# Substitutions in a nanobody against a PD(D/E)XK endonuclease domain

The target was a PD(D/E)XK endonuclease domain-containing protein from a Flammeovirgaceae bacterium.

Target sequence, possibly one domain of the protein: MTTIRKGRIGELEVTQDLLKKGWNVYSPVVDDHGIDLVAEKGNITHHIQVKTKRPSKGKTSIEVVIRIPSKADYLAVPLAMHKCVCYIPVDVSVESFKNKKSIALAFKKSKNGQVVDRNWYEDYLELPE

Starting nanobody, numbered sequentially rather than by an antibody scheme: QVQLVESGGGLVQAGGSLKVSCAASGRTFKTLSYAWFRQAPGKEREFVSGIAPFGGTDYADSVKGRFTISRDNTKNTVSLQMDSLKPEDTAVYYCAAQRPGSSGWYDEDALQYWGQGTQVTVSS

Predicted structure:
Amino acid sequence: MTTIRKGRIGELEVTQDLLKKGWNVYSPVVDDHGIDLVAEKGNITHHIQVKTKRPSKGKTSIEVVIRIPSKADYLAVPLAMHKCVCYIPVDVSVESFKNKKSIALAFKKSKNGQVVDRNWYEDYLELPE
Amino acid sequence: QVQLVESGGGLVQAGGSLKVSCAASGRTFKTLSYAWFRQAPGKEREFVSGIAPFGGTDYADSVKGRFTISRDNTKNTVSLQMDSLKPEDTAVYYCAAQRPGSSGWYDEDALQYWGQGTQVTVSS
């Protein structure tokens, strides 16, 4: 399967997830790299870039790279093996226009009240309304 | 909806300390940036401090070194620890969250979710 087709599948997965959650979803007419979808509910609008990831078998996390500057408000990361989509905020506070930040989305649920706060994928399943 | 409720304001003497807190509702706490703004009588509302989802913080020059912003992702709270307080810190302190589609917390127009404010008064 080509990279273009995988990207389109990812956009469709995110669209489906947003529609199920009551968002209106729009696509750009012009191929303007950096925004794949726009989600809207009431007066709230989110510019979304879809990041299709394919973690290797046995991985307990994935790396999400956030590049600054960005036109997106959130990166949407479909996680097919968990049947969900994560919405990762584009954190523009960190640094200059050349900076990027990597975060790890962890797949292992905390069962025992883990004290150390990690970026658990379950905590990123919703866009703010 | 994101709802923000501040608490912890009060009267304190100059040189003292006070902690204000902001409780955020909903399941999207971790996906937002938060900021504290303040407004003294007769003045424009001004940025005090901000905290990003992945740990970045910033402070207005007037409070840097005296104020510390923090977030507790398990309690869905944002806090501002205010030390070495001065009479000029007297203001209503507002918690705000990043407006979707914006590029930072310094621009009031970018901050769509606002709390009601909590009064902090620093006496001489």

All structures and binding effects here were computed, and experiments might show something different.

Trial 1. Phe54Leu + Gly56Ala greatly diminished predicted binding. The binder's Phe54, in CDR2, had nestled among target residues including Ile66, Ile88, Pro89 and Ile103, while Gly56 only grazed target Ser93. The variant could not be placed reliably on the target. Leucine may have filled this hydrophobic pocket poorly, though the added methyl at 56 could also have mattered.

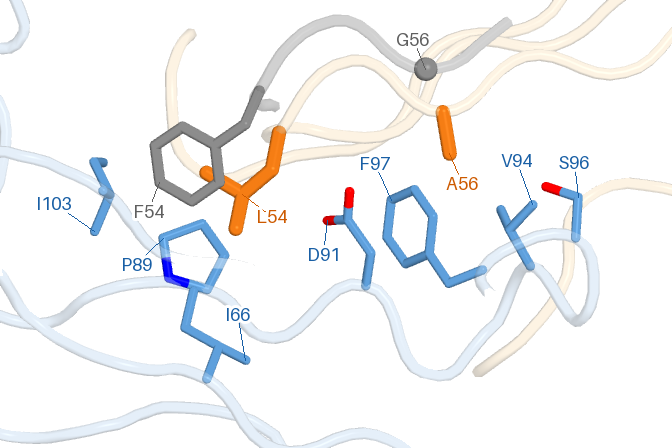
Phe54Leu + Gly56Ala, with old side chains gray, new ones orange and target residues, including Ile66, Pro89 and Ile103, blue. The close-ups each come from a single predicted structure, whose polar contacts are dashed; the text counts only contacts that most of the models share.

Trial 2. The binder bearing Leu32Phe + Pro100Tyr was predicted to underperform the starting design. Position 32 in CDR1 stayed against target Pro128. In CDR3, Tyr100 traded proline's contact with target Ile44 for packing and backbone hydrogen bonds around target Val90 and Asp91. The binder's Thr31 lost its hold on target Tyr74, possibly outweighing those gains.

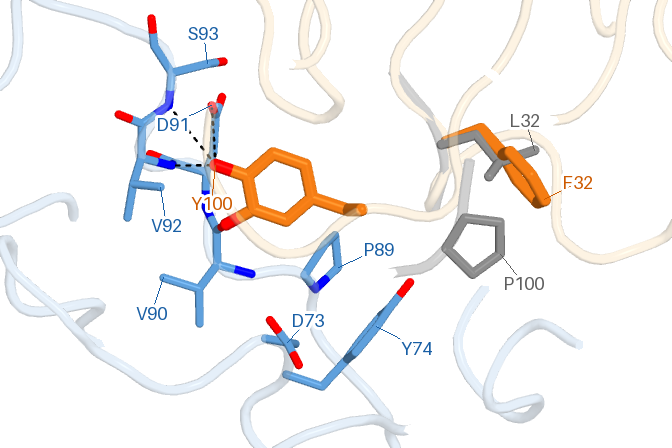
Leu32Phe + Pro100Tyr, with the old binder laid onto the new pose, near target Tyr74, Pro89, Val90 and Asp91.

Trial 3. Phe54Tyr + Ser102Arg gave a binder modelled as about as effective as the start, and was not kept. Tyr54 preserved much of the pocket packing and hydrogen-bonded to the backbone of target Pro89. Ser102 in CDR3 had lacked a stable partner, whereas arginine formed a salt bridge with target Asp73. Both changes may have been neutral, or they may have cancelled out.

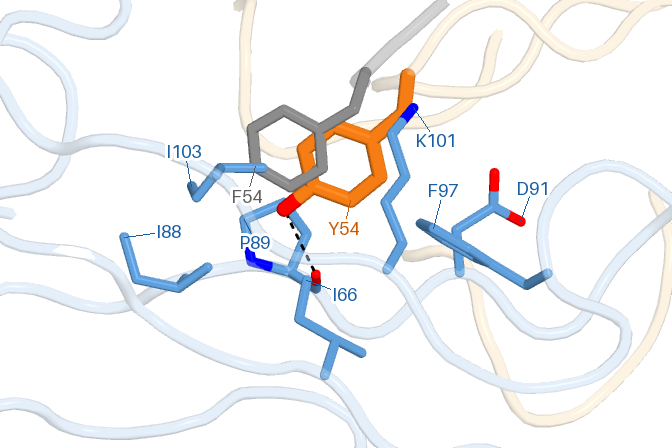
Phe54Tyr among target Ile66, Pro89, Phe97 and Ile103.

Trial 4. Thr31Gln + Ser102Arg produced tighter predicted binding and became the best design so far. Gln31 in CDR1 kept threonine's backbone hydrogen bond to target Tyr74 and added bonds to the target backbone at Tyr87 and Glu126, plausibly through its longer reach. Arg102 again paired with the oppositely charged target Asp73. Either substitution, or both, could have supplied the gain.

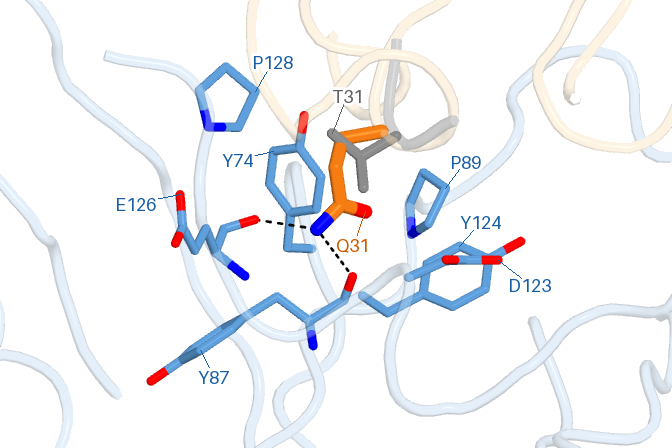
Thr31Gln beside target Tyr74, Tyr87, Tyr124 and Glu126.

Trial 5. Set against the best design so far, Ala52Tyr + Pro53Tyr showed far inferior computed binding. In CDR2, Ala52 had only brushed target Asp91 and Ser93, while Pro53 had rested on target Pro89 and Asp91. No trustworthy complex emerged. Adjacent bulky rings, or the loss of proline's rigidity, may have disturbed the loop carrying Phe54.

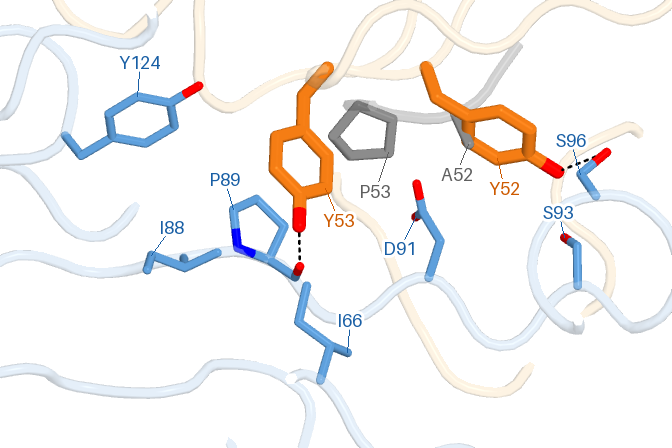
Ala52Tyr + Pro53Tyr near target Pro89, Asp91, Ser93 and Tyr124.

Trial 6. Gln31Tyr + Phe54Lys was predicted to leave the nanobody a much poorer binder. The pair removed the amide that bonded to the target backbone and replaced the ring in the hydrophobic pocket with a charged chain. Either could have been costly, but the modelled placement was too uncertain to reveal new contacts.

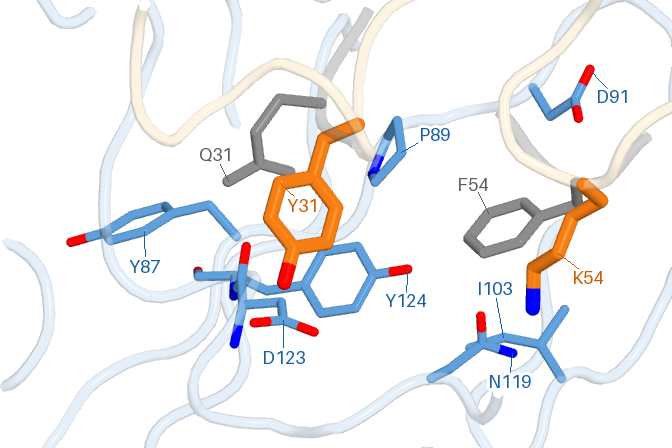
Gln31Tyr + Phe54Lys, laid onto the earlier design's pose, near target Tyr87, Pro89, Ile103 and Tyr124.

Trial 7. With Phe54His + Gly101Ser, modelled binding was diminished. His54 still touched target Pro89 and Ile103 but no longer Ile66 or Ile88, suggesting that a smaller, more polar ring suited the pocket less. Ser101 in CDR3 hydrogen-bonded to target Asp73 where glycine had made little contact, while the binder's Arg102 stopped packing against that aspartate.

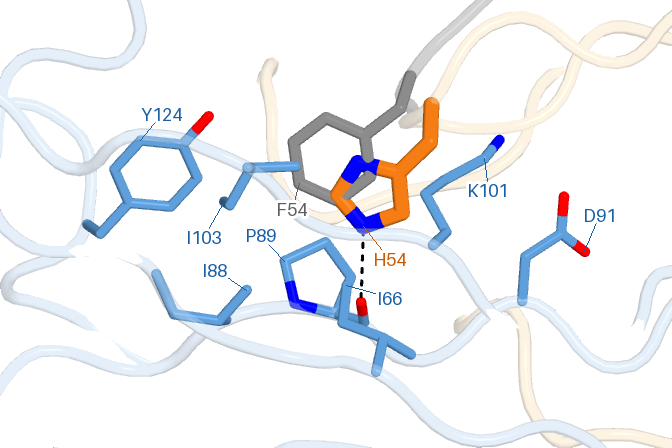
Phe54His among target Ile66, Ile88, Pro89 and Ile103.

Trial 8. The binder bearing Arg27Glu + Gly101Glu fell far below the best design so far in the predictions. Arg27 in CDR1 had formed a salt bridge with target Glu126. Glutamate put like charges close together, probably turning attraction into repulsion. Glu101 merely skimmed target Val92 and offered no visible compensation.

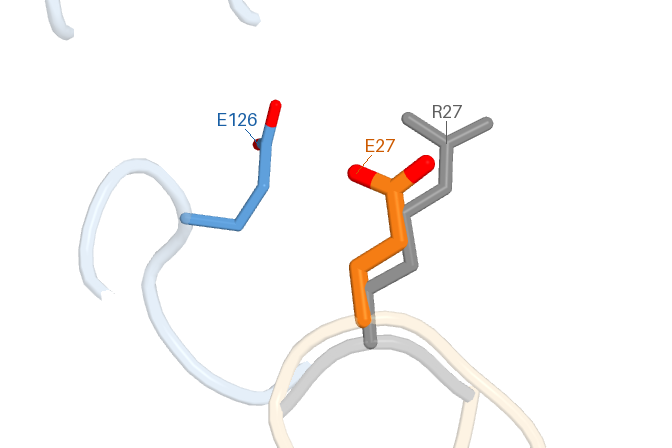
Arg27Glu beside target Glu126.

Trial 9. The Phe54Ile + Gly101Ala variant was modelled as a weaker binder. Ile54 made a backbone hydrogen bond to target Lys101 but had none of phenylalanine's packing, and Ala101, like glycine, hardly met the target. Hydrophobicity alone seemed insufficient at 54, perhaps because a short, branched chain could not reach as far as a ring.

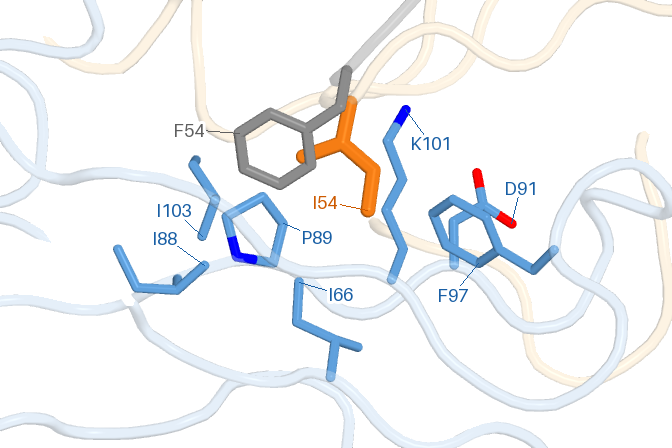
Phe54Ile among target Ile66, Ile88, Lys101 and Ile103.

Trial 10. Gly56Ser + Arg102Lys produced weaker predicted binding. Ser56 gained a hydrogen bond to target Asp91, but the binder's Pro53 lost contact with that residue. Lys102 kept neither arginine's salt bridge to target Asp73 nor its packing against target His47, which suggested that arginine's reach and flat guanidinium group mattered along with its charge.

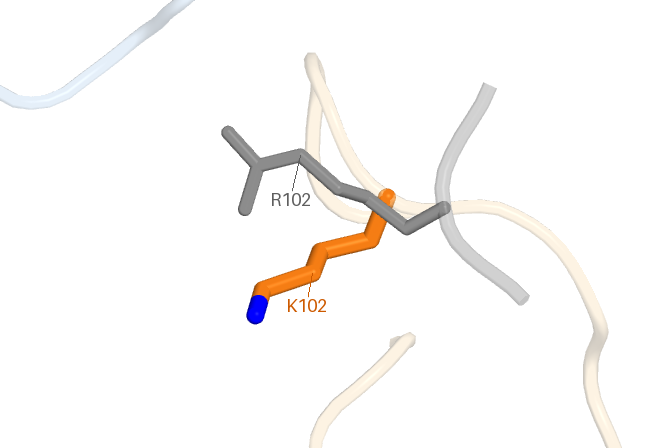
Arg102Lys, with the old binder laid onto the new pose and no target residue close enough to draw.

Trial 11. Set against the best design so far, Ser33Thr + Ala52Tyr showed superior computed binding and was carried forward. Tyr52 lay against target Asp91, Val92 and Ser93, a stretch alanine had scarcely reached, while position 33 had no lasting contact before or after. The contacts pointed to the tyrosine, although an indirect role for Thr33 remained possible. Trial 5's loss therefore probably involved Pro53Tyr, alone or in combination.

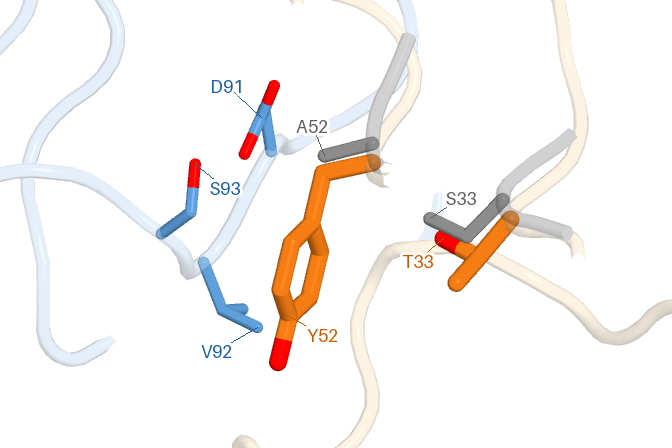
Ser33Thr + Ala52Tyr with target Asp91, Val92 and Ser93.

Trial 12. Arg27Ser + Pro53Gly was predicted to make this new design a far poorer binder. Ser27 gave up the salt bridge to target Glu126. Gly53 made a backbone hydrogen bond to target Asp91 but lost proline's packing there and on target Pro89. The missing charge pair and a floppier CDR2 were both plausible causes.

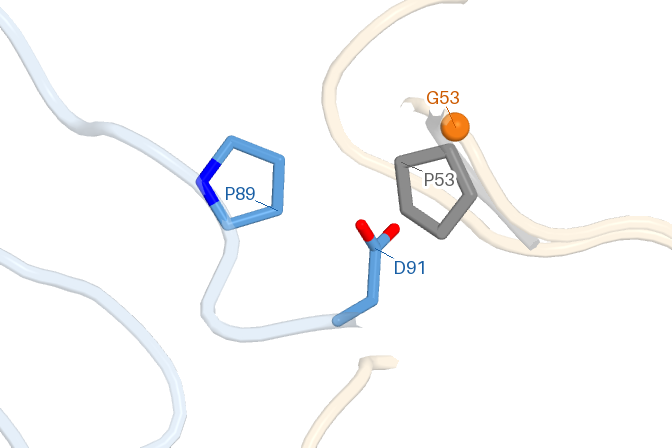
Pro53Gly beside target Pro89 and Asp91.

Trial 13. Arg99Leu + Tyr113Phe, both in CDR3, diminished predicted binding. Arg99 had hydrogen-bonded to the backbone of target Thr45 and touched target Asp73, whereas leucine leaned on target His46. Phe113 stayed against target Glu129 but lacked tyrosine's bond to its backbone. Both replacements removed hydrogen-bond donors, a likely reason for the decline.

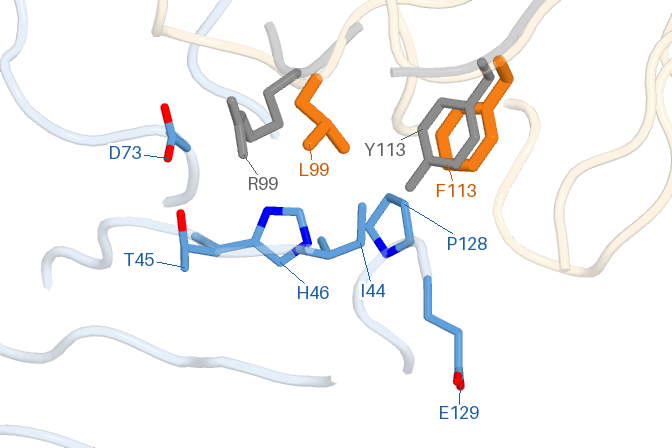
Arg99Leu + Tyr113Phe near target Thr45, His46, Asp73 and Glu129.

Trial 14. The binder bearing Tyr52Thr + Phe54Gly was computed to underperform the best design so far by a wide margin. Thr52 hydrogen-bonded to target Asp91 but no longer covered target Val92 or Ser93. Gly54 retained only its backbone bond to that aspartate. Hydrogen bonds apparently could not make up for the lost aromatic surface.

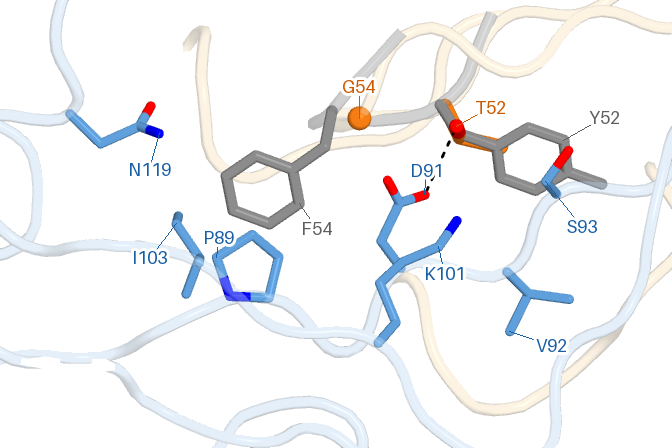
Tyr52Thr + Phe54Gly near target Asp91, Val92, Ser93 and Ile103.

Trial 15. For Pro53Gln + Gly104Glu, modelled binding was far inferior. Gln53 kept proline's contact with target Pro89 and added hydrogen bonds to target Asp91 and Tyr124. Glu104 in CDR3 found no partner where glycine had grazed target Val92, and the binder's Tyr113 lost its packing on target Glu129. These contacts did not readily explain so large a drop.

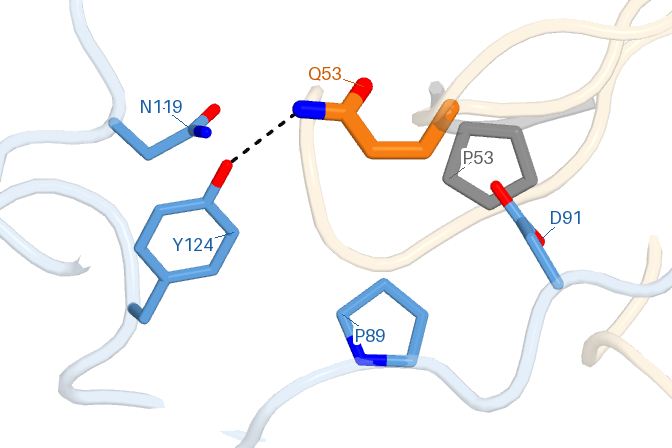
Pro53Gln beside target Pro89, Asp91 and Tyr124.

Trial 16. Phe54Gln + Gly101Val was predicted to leave a much poorer binder. Gln54 touched target Ile66 and bonded to the backbone of target Pro89, but lost the ring's contacts with target Ile88 and Ile103. Val101 did not keep even glycine's faint contacts. A polar chain probably suited the pocket poorly, and valine may also have constrained CDR3.

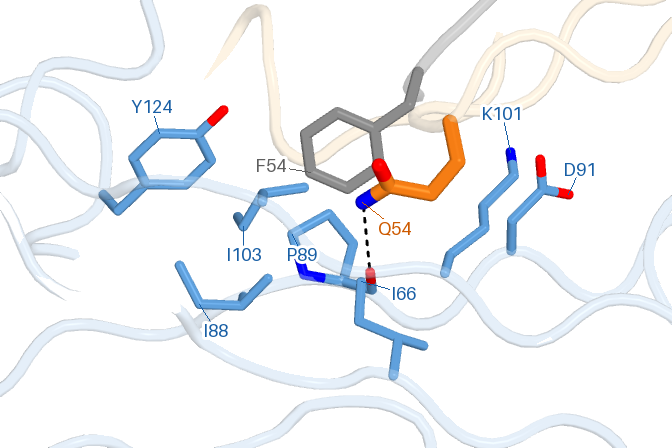
Phe54Gln among target Ile66, Ile88, Pro89 and Ile103.

The best design overall came from trial 11 and carried Thr31Gln + Ser33Thr + Ala52Tyr + Ser102Arg. It was predicted to bind far better than the start, with moderate confidence in its modelled interface.

Final sequence: QVQLVESGGGLVQAGGSLKVSCAASGRTFKQLTYAWFRQAPGKEREFVSGIYPFGGTDYADSVKGRFTISRDNTKNTVSLQMDSLKPEDTAVYYCAAQRPGRSGWYDEDALQYWGQGTQVTVSS

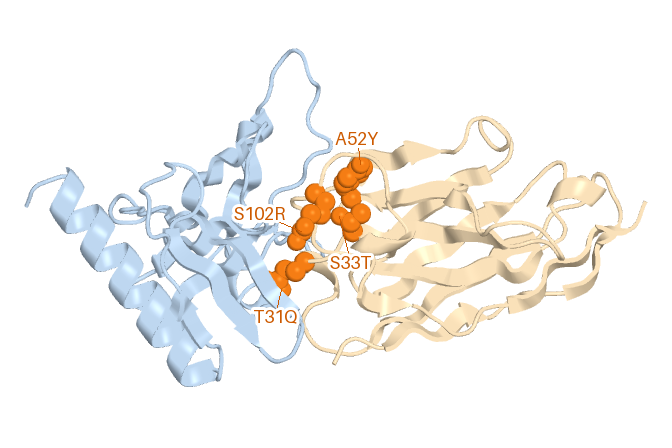
The whole final complex, with the target pale blue, the binder pale orange and side chains that differ from the start as orange spheres.

Because substitutions came in pairs, the preferences at single positions remained inferences. In the binder's CDR2, the predictions favored a large aromatic ring at 54 for the pocket lined by target Ile66, Ile88, Pro89 and Ile103, with phenylalanine retained and tyrosine possibly tolerated. Beside it, they favored proline at 53 and tyrosine at 52, covering the target from Pro89 to Ser93.

In CDR1, they favored Gln31 for bonding to the target backbone and Arg27 opposite target Glu126, while the binder's Lys30, never varied, paired with target Asp123. In CDR3, they favored Arg102 at target Asp73, with Arg99 and Tyr113 donating hydrogen bonds to the target backbone. They went against designs with smaller or non-aromatic residues at 54, replacements for Pro53 or Arg27, or lysine at 102, and no variant that replaced the binder's glycine at 56, 101 or 104 improved predicted binding.